# Mutating a minibinder against a molybdopterin synthase subunit

A phenylalanine sits on a loop of the molybdopterin synthase sulfur carrier subunit from Steinernema, offering a flat, oily ring for another protein to lean on. That subunit is our target, and we begin with a helical minibinder of 88 residues.

Target sequence: MAAERIEVTVLLFGKAKELAGSDQATVTLDSVISYSDLKKTIFESIEGLAPIKSSCMLAVEQNYLTHDDLEIHLRPTSELAVIPPLSGG

Starting binder: DNLNEVTPEEVVRLLEAVEDPVVQEIARRVLRSSRAMGVLRTVLMSKLEEYRDRGMSDAEIREALQRFIFNNRGEILELVEEAEAMEQ

The predicted pose of the binder on its target:
Amino acid sequence: MAAERIEVTVLLFGKAKELAGSDQATVTLDSVISYSDLKKTIFESIEGLAPIKSSCMLAVEQNYLTHDDLEIHLRPTSELAVIPPLSGG
Amino acid sequence: DNLNEVTPEEVVRLLEAVEDPVVQEIARRVLRSSRAMGVLRTVLMSKLEEYRDRGMSDAEIREALQRFIFNNRGEILELVEEAEAMEQ
């Protein structure tokens, strides 16, 4: 069954916030999506973020995501977070 | 993988092991804000994966995470404060 297209809030921290110019953005996503597709969509949709895509982490509802998450279920009330790496490594 | 996940309980243990005023302020904030806890867990999970990819043992990873927290405590505090503020 095809996933519904929904708008989801993405919270932006640190460098991601600086590059985007806002502490949040709204992104249109499939409501069922893989980590890889989720990350691609977020970083393509928010202007300024592409250069830091490979170094940033993602979370949904305060839970860390990895590429092992092949089927992520989102709702319009879901909160996504983009968290850049810390400069000390 | 015994450390595939840094639980909130493990975060508290890691923070309490570092005797530093800034790290203790981080601990207070993550205990009162689930968003702050979640952000810190995300950062530590990313480091855990990095350390595991290097072939480090669980004990070496815990020590490395403690050093990471201490060495980056200023940035971590700012991140945790930012997360807490968004929750309001």

Every structure and every shift in binding here is computed, and none has been checked by experiment.

Two binder helices meet the target. Helix 3 lies across the target's L11, F13, M57, Y64 and I83. Helix 4 also touches F13 and I83, and runs along the target's tail at L86, S87 and G88. Each trial mutates the binder and compares the result with the running best, which at first is the starting design.

1. T42V with S46A: good idea or bad idea for binding? Good idea; predicted affinity rises. On helix 3, V42 keeps threonine's contacts with the target's M57, Y64 and I83 and adds A59 and Q62. A46 stays against the target's M57 and also reaches Y64. Both mutations remove a hydroxyl from a largely oily patch, which probably suits it, though their contributions can't be separated. Both carry forward.

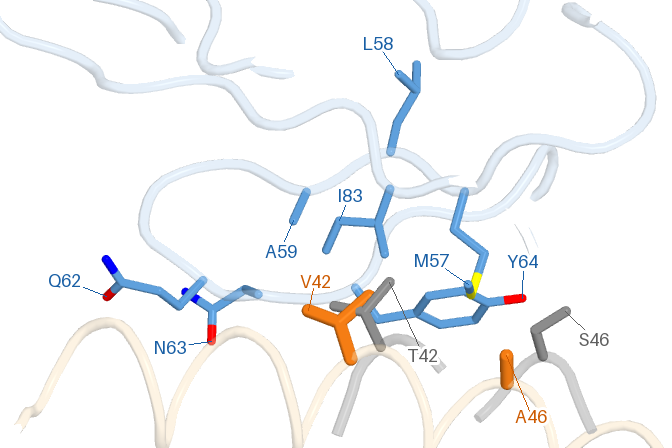
T42V and S46A, with old side chains in gray, new ones in orange, and target residues including M57, Y64 and I83 in blue. The close-ups each come from a single predicted structure, whose polar contacts are dashed; the text counts only contacts that most of the models share.

2. True or false: with I76P and L79V, the binder no longer binds as well as the running best. True, it is predicted to bind far less well. On helix 4, I76 rests on the target's L86, and L79 on its F13 and I83. The variant has no reliable bound structure. Proline tends to break helices and valine is shorter than leucine, so either could be responsible.

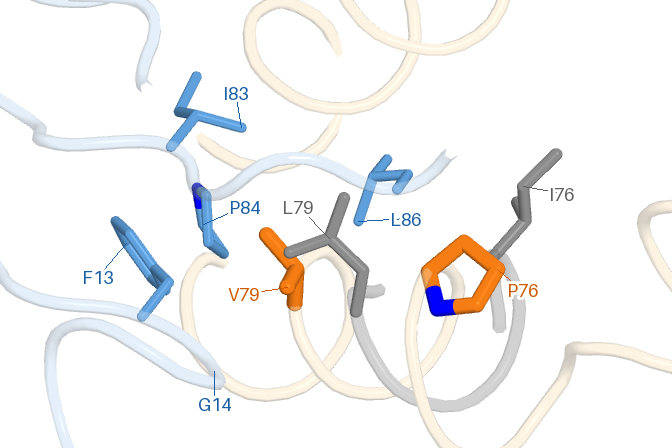
I76P and L79V beside the target's F13, I83 and L86.

3. True or false: L79V with E82W strengthens binding. False; modelled binding gets much weaker. E82, on helix 4, touches the target's F13, hydrogen bonds to the backbone of G14 and forms a salt bridge with K17. Tryptophan lacks the charge for that bridge, and valine may fall short of the target's F13 and I83. This is inference, since the variant can't be placed with confidence.

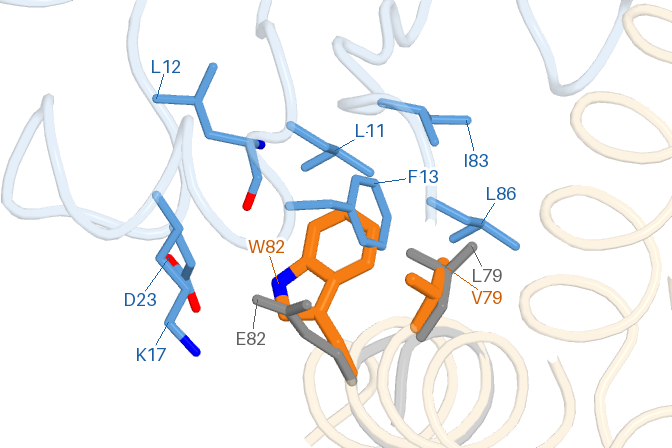
L79V and E82W laid onto the earlier design's pose, near the target's F13, K17 and I83.

4. Would S34N with A83F make the binder bind any differently? Yes, far more weakly, by prediction. S34 on helix 3 only grazes the target's Q62, while the binder's small A83 on helix 4 sits against the target's F13. A second ring may not fit there, but the variant's position is uncertain and S34N could contribute.

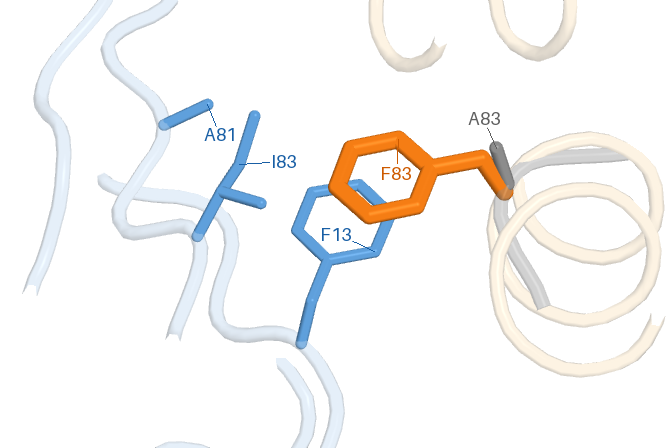
A83F laid onto the earlier design's pose, with the target's F13, A81 and I83.

5. Does R41G with V42I leave affinity intact? No, computed affinity drops sharply. I42 touches the same target residues as valine, and G41 gives up only a faint contact with the target's Q62, so the contacts don't explain a loss this large. Glycine may loosen helix 3, or isoleucine may crowd the interface.

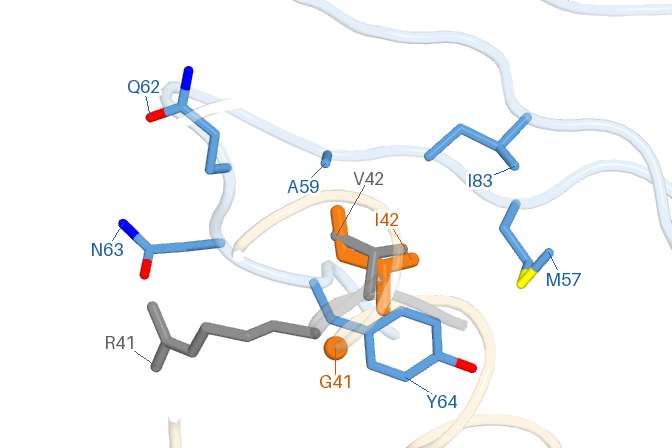
R41G and V42I facing the target's M57, A59, Q62, Y64 and I83.

6. Is the variant with L79S and E82D going to bind worse? Yes, much worse, says the prediction, and no dependable pose emerges. Serine puts a small polar group where leucine covers the target's F13 and I83. Aspartate keeps the negative charge, but may be too short to reach the target's G14 and K17.

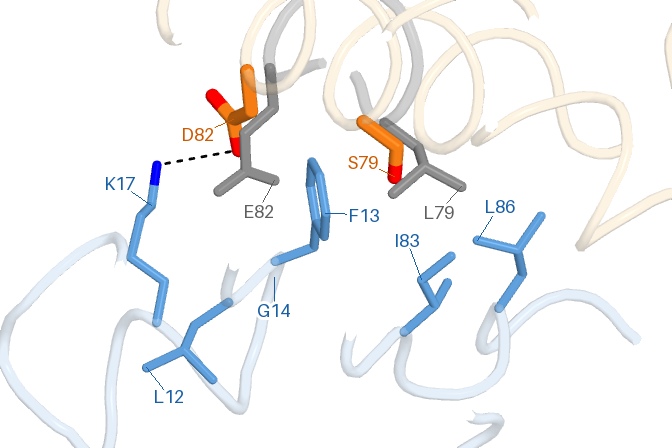
L79S and E82D near the target's F13, G14, K17 and I83.

7. How about E82Y alone: good idea or bad? Bad idea; predicted binding falls steeply, and the binder has no clear placement. With a single mutation, the loss belongs to this position. The likely reason is that tyrosine can't reproduce glutamate's salt bridge to the target's K17 together with its hydrogen bond to G14.

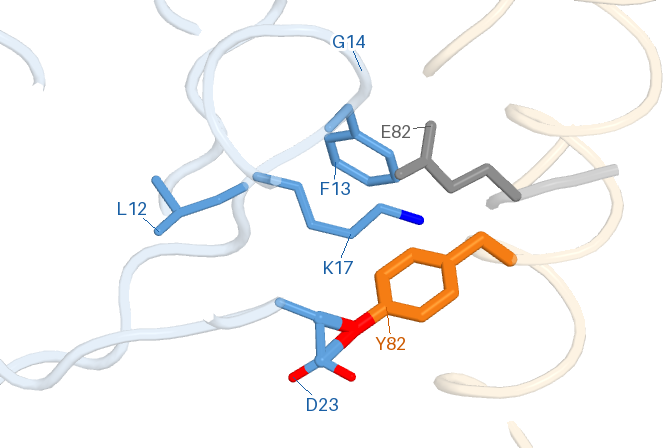
E82Y with the target's F13, G14 and K17.

8. True or false: with E49V, the binder falls behind the running best. False; it is now expected to bind better. In the running best, E49 on helix 3 hardly reaches the target's Y64, whereas valine settles against it, plausibly a better partner for an aromatic ring. Elsewhere, the binder's K47 gains a hydrogen bond to the backbone of the target's G89, and the binder's F68 touches that same glycine. E49V is kept.

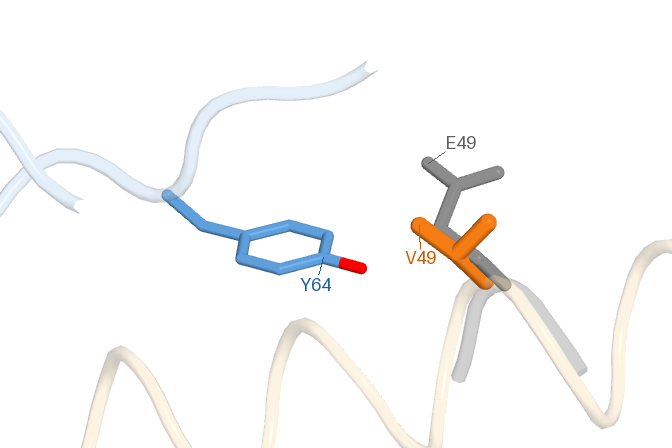
E49V next to the target's Y64.

9. True or false: L79P tightens binding. False; computed binding is far weaker, with no trustworthy pose. Proline removes the leucine side chain that meets the target's F13 and I83, and it can't donate the backbone hydrogen bond a helix relies on. Both the packing and helix 4 itself probably suffer.

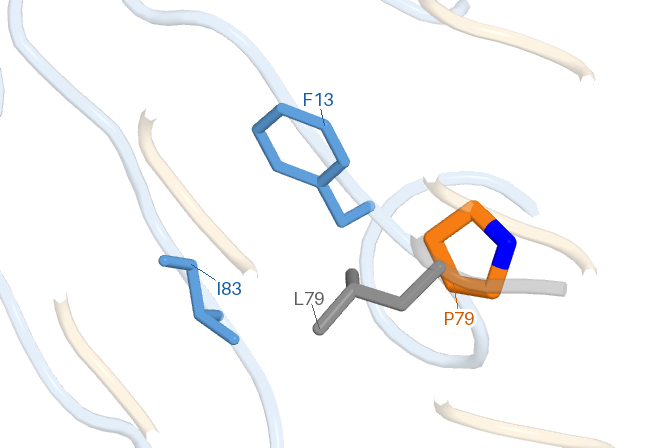
L79P laid onto the earlier design's pose, by the target's F13 and I83.

10. Would N72Q with A83V change how the binder binds? Yes, it is predicted to bind much more weakly. N72 on helix 4 touches the target's L86 and G88 and hydrogen bonds to the G88 backbone, while the longer glutamine merely brushes L86. V83 still meets the target's F13, but the binder's L79 loses the target's I83, and its K47 and F68 lose G89. Either mutation might have shifted the fit.

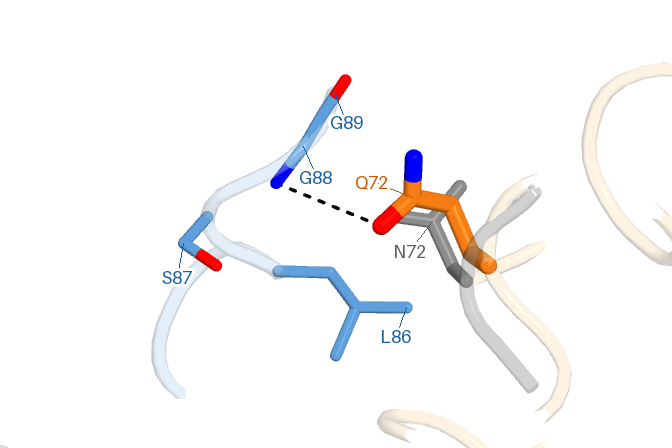
N72Q along the target's tail, L86 to G89.

11. Does affinity survive E75Y intact? No, modelled affinity drops. E75 on helix 4 lies against the target's L86 and S87, hydrogen bonding to both the backbone and side chain of S87. Tyrosine keeps only the L86 contact. The bonds from the binder's N72 and K47 to the tail vanish too, suggesting that glutamate helps hold this flexible stretch in place.

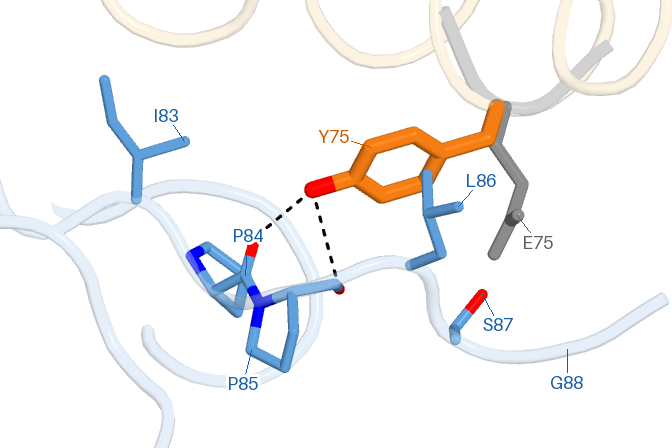
E75Y near the target's L86, S87 and G88.

12. Will V49G with N72L bind worse? Yes, worse in the prediction. G49 has no side chain to lay on the target's Y64. L72 still touches the target's L86, but its side chain can't hydrogen bond to G88. The binder's K47 and F68 also lose contacts with the tail, so both sites may share the cost.

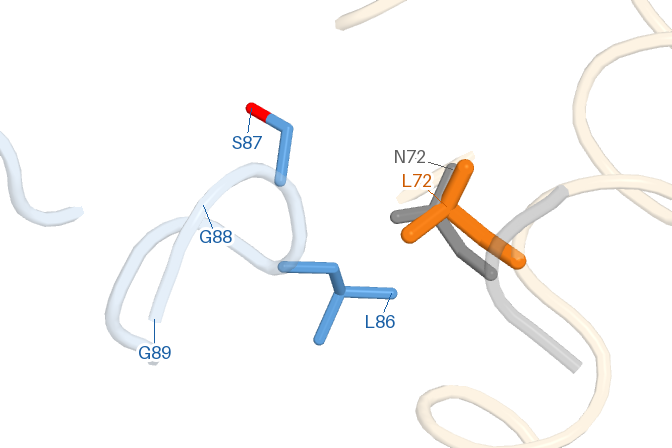
N72L beside the target's L86, S87, G88 and G89.

13. L79M, one oily residue for another: good idea or bad? Bad idea; expected affinity plunges. Leucine packs against the target's F13 and I83, but methionine only skims them. Being hydrophobic is apparently not enough here, and leucine's branched shape seems to matter.

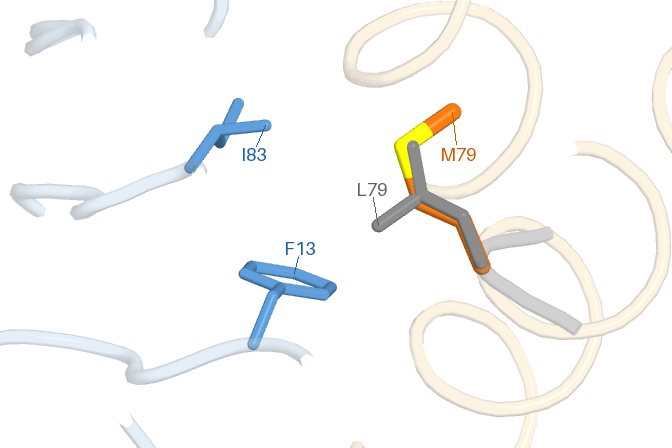
L79M with the target's F13 and I83.

14. True or false: with V42I and L79Y, the binder no longer matches the running best. True, it is computed to bind less well. Y79 keeps the target's F13 and I83, adds G14 and L86, and hydrogen bonds to the P84 backbone. I42 adds the target's M57, while the binder's F68 loses the target's G89. The contacts are mostly gains and don't readily explain the decline, though the extra bulk may strain the fit.

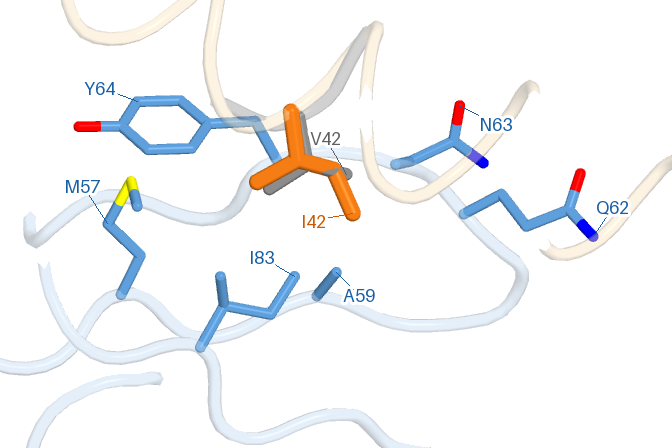
V42I among the target's M57, A59, Q62, Y64 and I83.

15. True or false: M45Q with A83G strengthens binding. True, predicted binding improves. On helix 3, Q45 rests on the target's Y64 just as methionine does. G83 retains only a light touch on the target's F13, and the binder's L79 now also reaches the target's L86. Less bulk at binder position 83 may let helix 4 settle, but neither mutation is tested alone. Both join the running best.

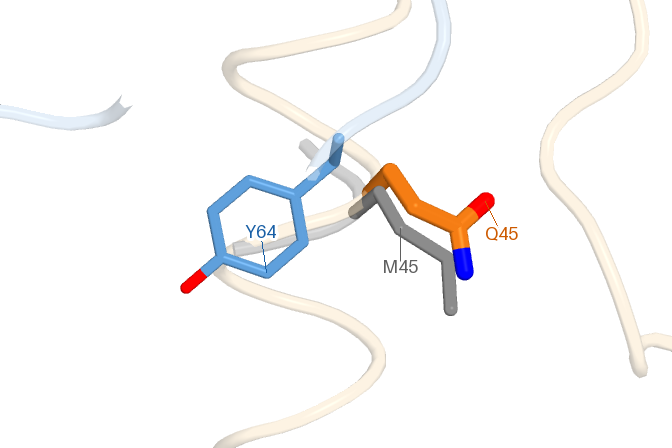
M45Q beside the target's Y64.

16. Would R28Q with R35K make any difference to binding? No, essentially none is predicted. Position 28, on helix 2, has no lasting target contact before or after. On helix 3, K35 preserves arginine's packing with the target's L11 and its salt bridge to the target's E79, so either positive residue seems to serve. The running best stays as it is.

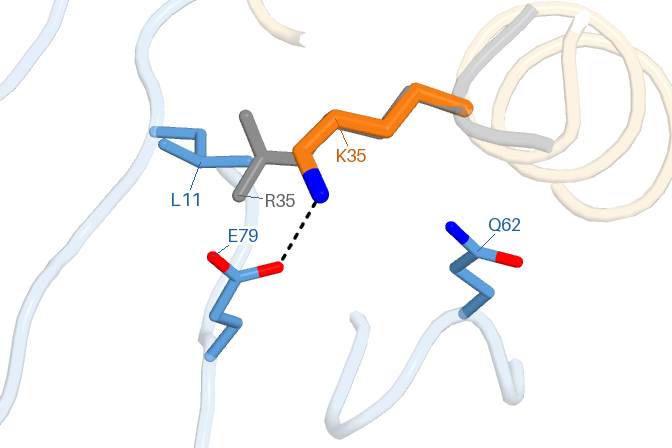
R35K with the target's L11, Q62 and E79.

17. Does R28Q by itself leave affinity intact? Yes, computed affinity holds about steady. Neither arginine nor glutamine engages the target from here, which is presumably why. The mutation is not kept.

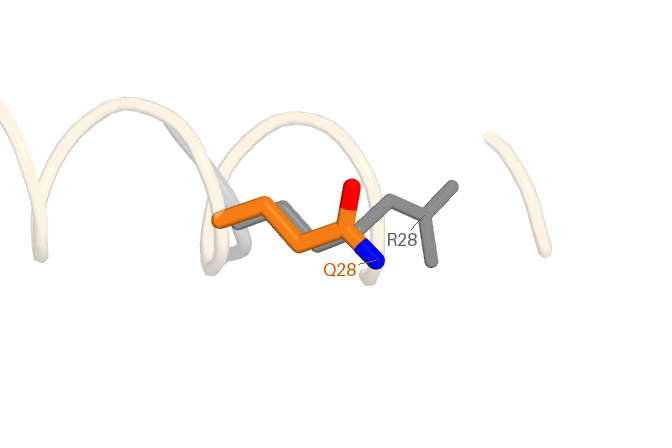
R28Q, with no target residue close enough to draw.

18. Is the E5Y variant going to bind worse? No, it is expected to bind about equally well. This loop position near the binder's N terminus makes no stable contact with the target as either residue, so even a big chemical change appears to pass unnoticed. The running best is unchanged.

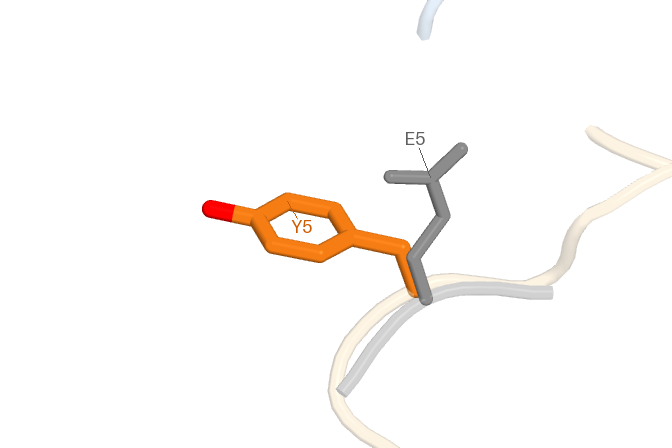
E5Y, with no target residue near enough to show.

19. And G38H: good idea or bad idea? Bad idea; modelled binding drops a long way. G38 on helix 3 lightly touches the target's Q62. Histidine makes fuller contact, but the hydrogen bond between Q62 and the backbone of the binder's S34 disappears. Glycine probably leaves the room Q62 needs to make that bond.

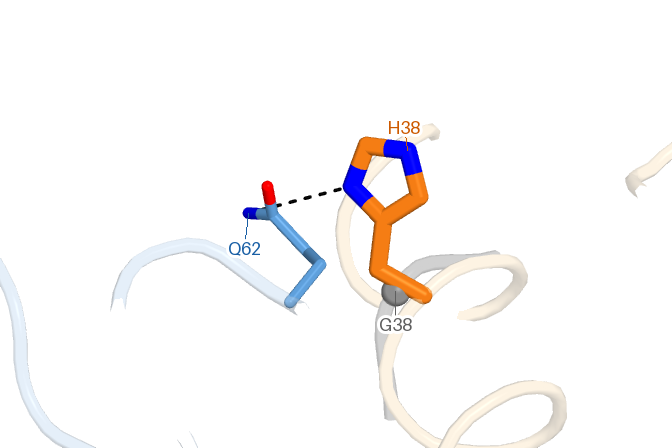
G38H next to the target's Q62.

The best design overall comes from trial 15 and carries T42V, M45Q, S46A, E49V and A83G. It is predicted to bind far better than the start, and its interface is modelled with confidence.

Final binder: DNLNEVTPEEVVRLLEAVEDPVVQEIARRVLRSSRAMGVLRVVLQAKLVEYRDRGMSDAEIREALQRFIFNNRGEILELVEEGEAMEQ

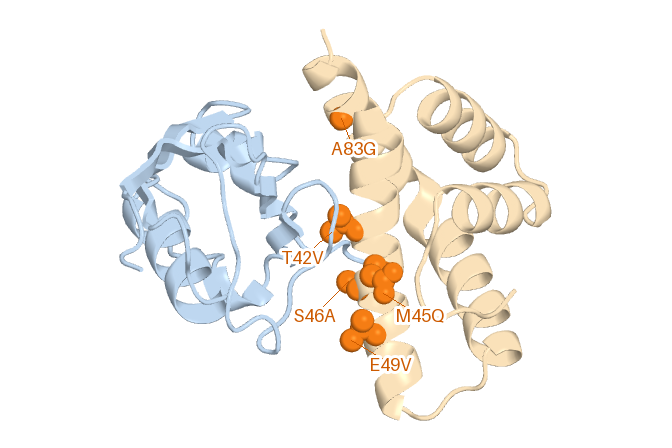
The final complex, with the target in pale blue, the binder in pale orange, and side chains that differ from the start as orange spheres.

So what does this target want? On binder helix 3, the predictions favor compact nonpolar side chains, V42, A46 and V49, over the target's patch around M57, Y64 and I83. Glutamine is accommodated at binder position 45, and arginine or lysine at 35 pairs with the target's E79. Glycine is favored over histidine at 38, where the target's Q62 reaches in.

On helix 4, they favor leucine at 79 against the target's F13 and I83, and glutamate at 82 for its G14 and K17. The target's tail appears to want hydrogen bonding partners, supplied by the binder's E75 and N72, and binder position 83 seems best kept small. The evidence for 72 and 83 comes only from paired mutations.

The predictions argue against proline in helix 4, aromatic rings in place of the binder's E75 or E82, and even a conservative replacement for its L79. Across this site, they reward a close fit and well-placed polar bonds more than added bulk.